A nanobody against an archaeal SWIM-type domain

An arginine, long and positively charged, sits in a loop beside a hydrophobic patch on the SWIM-type domain-containing protein from Nitrososphaeria, the target here. Everything said about binding, structures and outcomes alike, comes from computational prediction rather than measurement.

Target sequence: MSDNDSELDTLDHGTMEFMRWLVCKDTNSGNSLITVKDYFDNKYVILYDNSIMNNVIVSYRDGLPLCVTCNTDDCGHVGFAICLKQNYDRDDHFVI

Starting nanobody: EVQLVESGGGLVQAGGSLRLSCVASGITIANNLMAWYRQPPGNERDWVATIVNDLIIYADSVKGRFTVSRDNAKNTLYLQMNSLEPEDTATYYCWDNDNNIWGQGTLVTVSS

Co-folded model of the target and the binder:
Amino acid sequence: MSDNDSELDTLDHGTMEFMRWLVCKDTNSGNSLITVKDYFDNKYVILYDNSIMNNVIVSYRDGLPLCVTCNTDDCGHVGFAICLKQNYDRDDHFVI
Amino acid sequence: EVQLVESGGGLVQAGGSLRLSCVASGITIANNLMAWYRQPPGNERDWVATIVNDLIIYADSVKGRFTVSRDNAKNTLYLQMNSLEPEDTATYYCWDNDNNIWGQGTLVTVSS
Repeated sequence: MSDNDSELDTLDHGTMEFMRWLVCKDTNSGNSLITVKDYFDNKYVILYDNSIMNNVIVSYRDGLPLCVTCNTDDCGHVGFAICLKQNYDRDDHFVI
Repeated sequence: EVQLVESGGGLVQAGGSLRLSCVASGITIANNLMAWYRQPPGNERDWVATIVNDLIIYADSVKGRFTVSRDNAKNTLYLQMNSLEPEDTATYYCWDNDNNIWGQGTLVTVSS
């Protein structure tokens, strides 16, 4: 049982898909289940989720992401969106 | 007073059409991220469609049958519902993300 583990209740599903997306983007190869279509700092991100074959919008209001499409703050899209914003805030693309 | 007011719900036979309106007052909804949700009787609230700027996305269950539009001059969001099915029966809510305001909902009942 190799584990990466994680377990199921891993809020890390969004984190893992974000890491997969970063690797795919950096190596220009492979595929990730979730891709970024548009990012508007402090307002929203539009993701494409290949598992449902549809766009997903995550709202960032007051720094608290909410998946509008899933109507929850506790799904993989939110986890992905959190990681994405943290990455942009630390990389030089949207900060500083 | 800030509010969203939905209207246009009612009883319709399967295969019919309805147009819902969501009129905003006290706020401007132009360019806001807004969504339609619905809550079937006895069930959780489900996402129907979202509009932000010119982008509109739909839940798979309504693609091709429902159309969202926004008239900024009238400060109104619309949901045109065609080819209605009994499972579309629900209270439909308009939501403005930017102001975090919900309407009171309008009931749609689709009879077979």

Numbering is sequential along each chain, without an antibody scheme. The arginine is target R61, and the patch spans Y44, I46 and I57 in strands and L66 and V68 in a loop. Each round makes substitutions in the parent, the best nanobody so far, and is compared with it.

Problem: What does T50→I + L55→F + N100→R do?

Solution: Predicted affinity falls, and no reliable pose emerges. In the parent, T50 touches target I57 and V68, L55 meets I46, and N100 rests against R61. Larger CDR2 side chains may crowd the patch, and arginine may repel R61, but these effects cannot be separated.

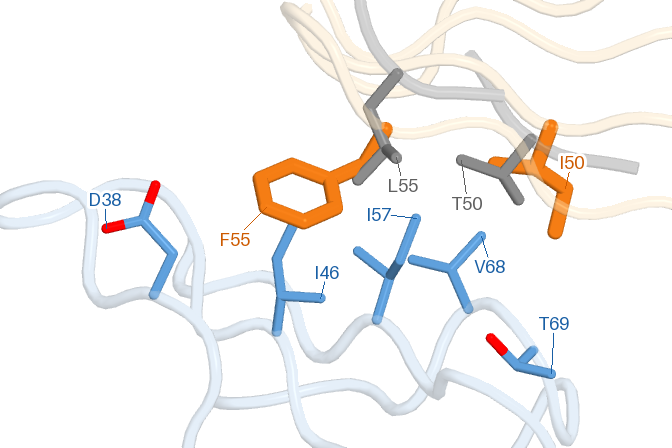
T50→I and L55→F near target I46, I57 and V68, with old side chains gray, new ones orange and target residues blue. In every panel, a dashed line is a polar contact in that particular model; the text goes by what most predictions agree on, which may be fewer bonds.

Problem: How does L33→Y + N100→S fare?

Solution: The modelled interaction gets weaker, with an uncertain pose. CDR1's L33 lies against target Y44 and V68, where tyrosine may be too bulky. Serine might also be too short to reach R61.

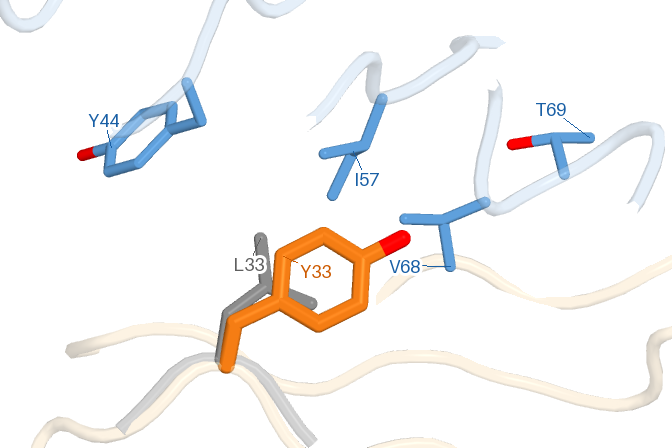
L33→Y, overlaid on the parent's pose, near target Y44 and V68.

Problem: What follows from T50→D + L55→P + I57→Y, all in CDR2?

Solution: A large predicted loss follows, and the binder cannot be placed reliably. Aspartate brings charge toward hydrophobic target I57 and V68, proline constrains the backbone near I46, and tyrosine enlarges the side chain facing N55 and I57. Any could be responsible.

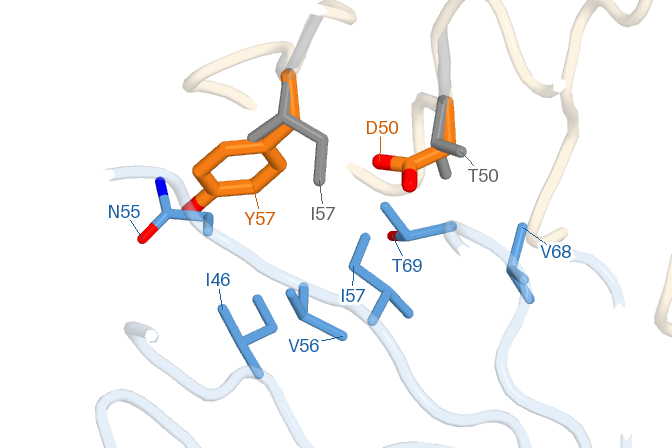
I57→Y and T50→D, overlaid on the parent's pose, near target N55, I57 and V68.

Problem: What about N100→I alone, in CDR3?

Solution: Predicted affinity falls sharply, leaving no dependable pose. Asparagine lay against target R61, so a branched hydrocarbon may be a poor neighbour for that charge, or may distort CDR3.

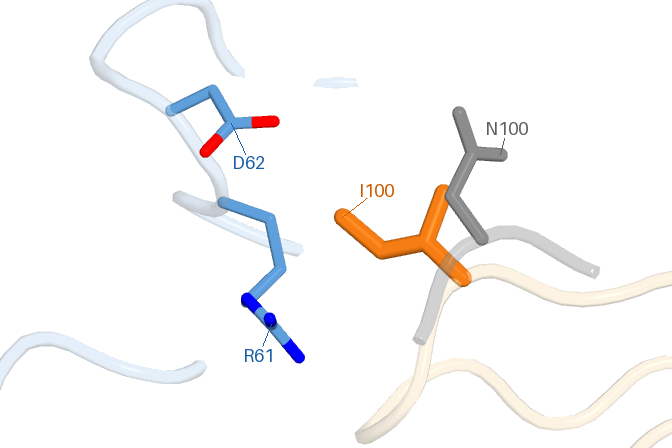
N100→I beside target R61 and D62.

Problem: How does T50→Q + N97→D + N100→F compare?

Solution: Predicted affinity is lower, and the pose is unresolved. N97 hydrogen-bonds to target S59 and R61. Aspartate could in principle pair with R61, but any benefit is hidden in a variant that also enlarges two contacting residues.

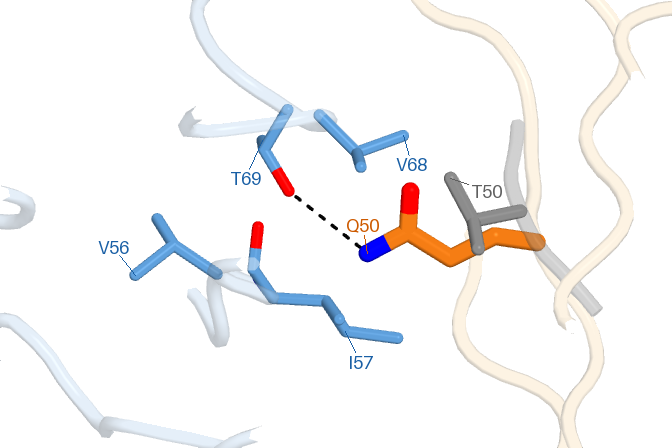
T50→Q near target I57, V68 and T69.

Problem: What does D54→E + I57→L do in CDR2?

Solution: Predicted affinity rises, and this variant becomes the parent. Neither acid at binder position 54 makes a steady contact, while leucine touches target N55 and I57 just as isoleucine did. The contacts do not explain the gain.

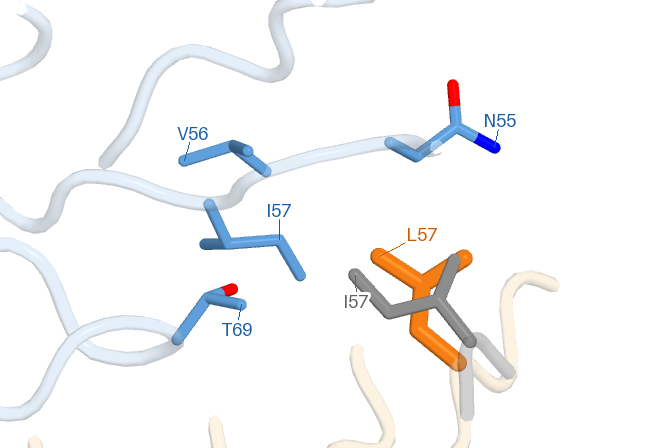
I57→L beside target N55 and I57.

Problem: What happens with N32→Y + N100→F?

Solution: The modelled interaction gets much weaker, without a trustworthy pose. CDR1's N32 only grazes target K43, whereas N100 in this parent both touches and hydrogen-bonds to R61. Phenylalanine's side chain cannot form such a bond, though the tyrosine may also contribute.

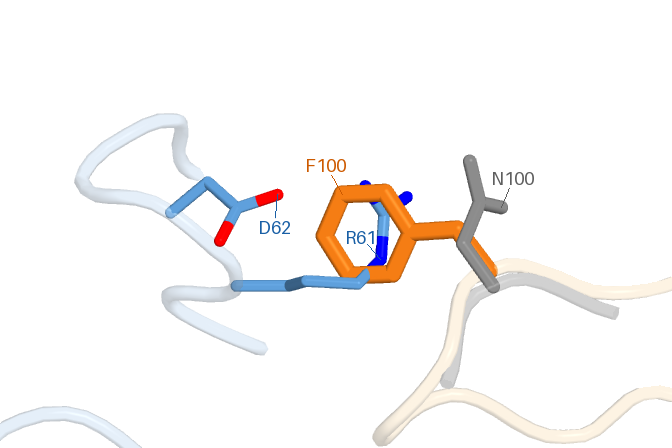
N100→F, overlaid on the parent's pose, near target R61 and D62.

Problem: How does N31→E + L55→Y + D98→Y fare?

Solution: The predicted loss is large, and the pose is in doubt. The parent holds target K43 through N31's backbone and a salt bridge from CDR3's D98. Tyrosine at 98 removes that charge pairing, one possible cause alongside added bulk near target I46.

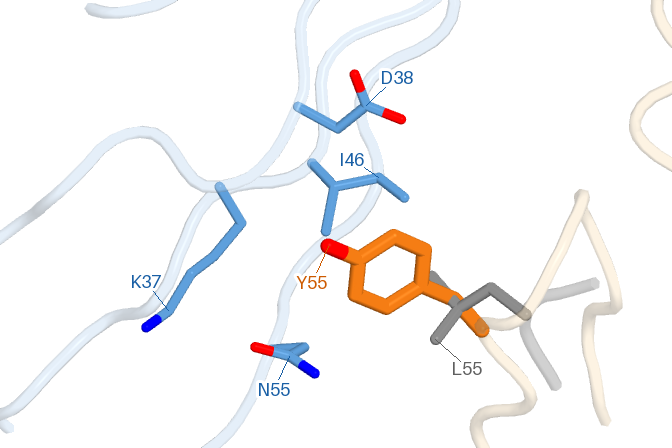
L55→Y near target D38 and I46.

Problem: What does W95→Y do in CDR3?

Solution: Predicted affinity falls. Tryptophan covers target L66 and V68, while tyrosine gives up both contacts and hydrogen-bonds to R61. Binder Y37 picks up contact with V68, but the broad indole ring appears to be worth more than these replacements.

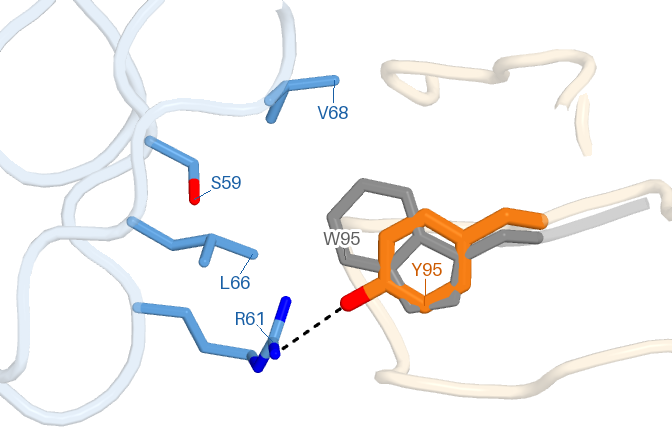
W95→Y among target S59, R61, L66 and V68.

Problem: And L57→Y in CDR2?

Solution: Predicted affinity is much higher, and the substitution is carried forward. Tyrosine keeps the contacts with target N55 and I57 and adds I46, which binder L55 releases. Binder W47 now reaches target I57, and Y58's backbone and K63 gain hydrogen bonds to N54. The ring probably covers the strands more fully. Its earlier appearance, in a losing variant with T50→D + L55→P, shows how companions can mask a useful substitution.

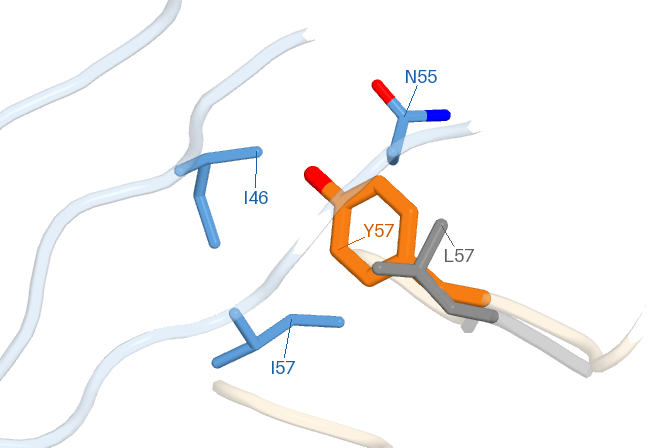
L57→Y beside target I46, N55 and I57.

Problem: What comes of L55→N + Y57→Q + N97→Y?

Solution: Predicted affinity falls steeply, and no clear pose remains. L55 now only brushes target D38. The likelier causes are losing the ring over I46 and I57 and putting a bulky tyrosine where asparagine bonded to S59 and R61.

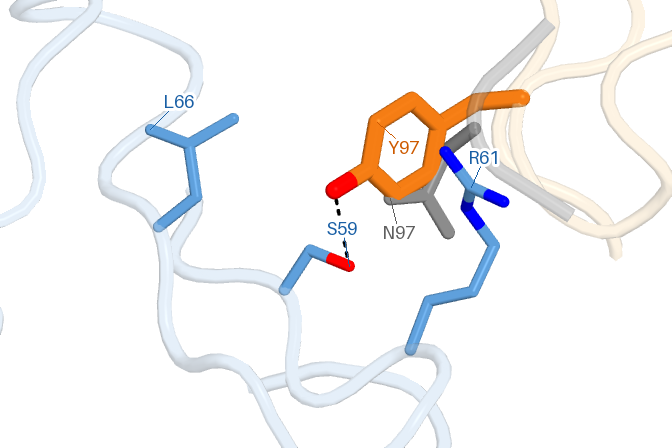
N97→Y near target S59, R61 and L66.

Problem: How does L33→Y + V52→M compare?

Solution: The modelled interaction is far weaker, with no reliable placement. Both original side chains lie against target Y44, and enlarging them together may overfill that space.

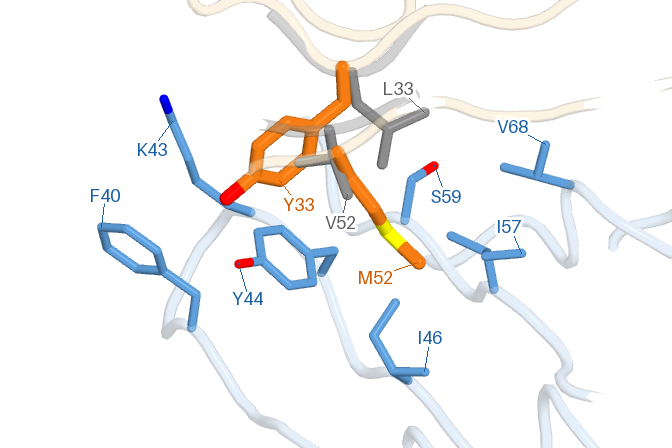
L33→Y and V52→M, overlaid on the parent's pose, near target Y44, I46 and V68.

Problem: What does T28→N + I29→L + I56→P do in CDR1 and CDR2?

Solution: It gives a predicted gain and becomes the parent. None of these positions steadily touches the target before or after, so contacts offer no explanation. An effect on loop shape is possible, but no single substitution can be credited.

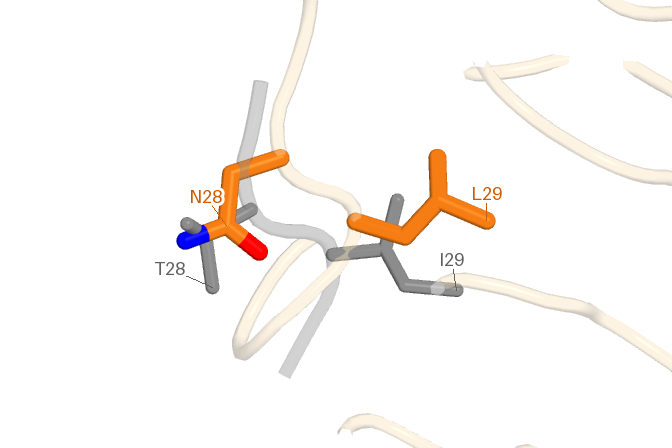
T28→N and I29→L, with no target residue close enough to draw.

Problem: What about N53→W + Y57→V + A59→S in CDR2?

Solution: Predicted affinity is much lower, and the pose becomes uncertain. N53 and A59 only skim target Y44 and N54, respectively. Valine probably cannot span I46, N55 and I57 as tyrosine does, although the other substitutions may matter too.

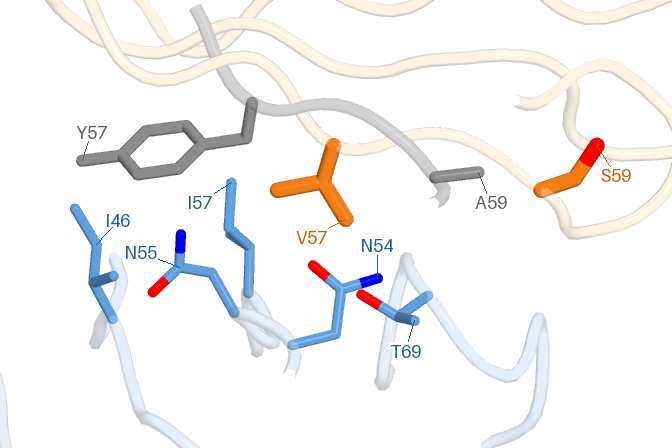
Y57→V and A59→S near target I46, N54, N55 and I57.

Problem: How does N97→S fare in CDR3?

Solution: Predicted affinity is about the same, and the parent stays. Serine keeps the hydrogen bond to target S59 but loses the backbone bond to R61, suggesting that the latter is dispensable.

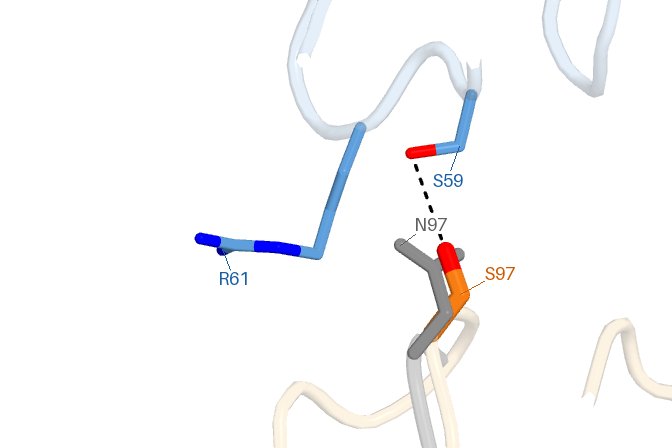
N97→S beside target S59 and R61.

Problem: What does Y58→L do in CDR2?

Solution: The modelled interaction is essentially unchanged, so the parent is kept. This position bonds to target N54 through its backbone, which leucine supplies equally well.

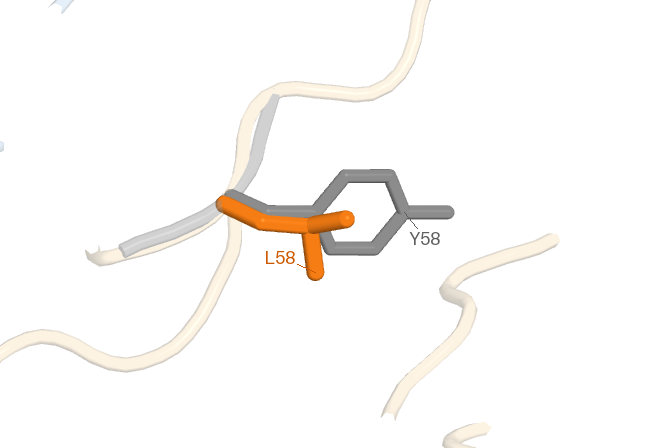
Y58→L, with no target residue close enough to draw.

The best design carries T28→N + I29→L + D54→E + I56→P + I57→Y. Its predicted affinity is far higher than the starting nanobody's, and its interface is modelled with confidence.

Final nanobody: EVQLVESGGGLVQAGGSLRLSCVASGINLANNLMAWYRQPPGNERDWVATIVNELPYYADSVKGRFTVSRDNAKNTLYLQMNSLEPEDTATYYCWDNDNNIWGQGTLVTVSS

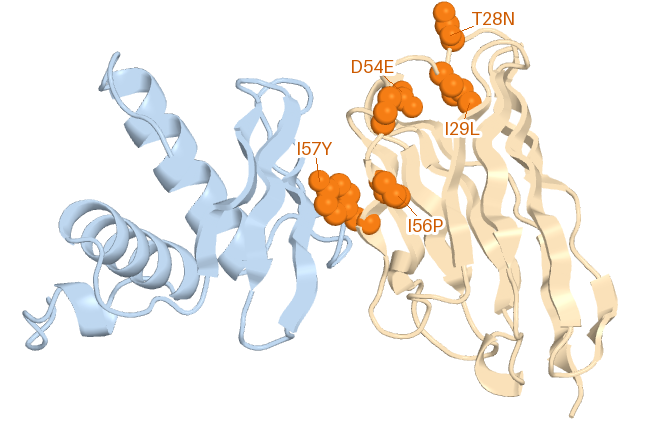
The final complex, target pale blue and binder pale orange, with side chains that differ from the start as orange spheres.

The predictions favor broad aromatic side chains over this target's hydrophobic patch: binder Y57 across target I46, N55 and I57, and W95 on L66 and V68. Framework Y37 and W47, never varied, also cover V68, and Y37 bonds to its backbone. At the polar edges, the predictions favor asparagine at binder position 100 against target R61, and asparagine or serine at 97 to bond with S59. Binder K63 and the backbone at 58 hold target N54, with tyrosine or leucine acceptable at 58.

The predictions disfavor isoleucine at binder position 100 and tyrosine at 95. More tentatively, because these were tested only in combination, they argue against other replacements at 100, extra bulk at 33, 50 or 52, charge at 50, and trading the ring at 57 for glutamine or valine.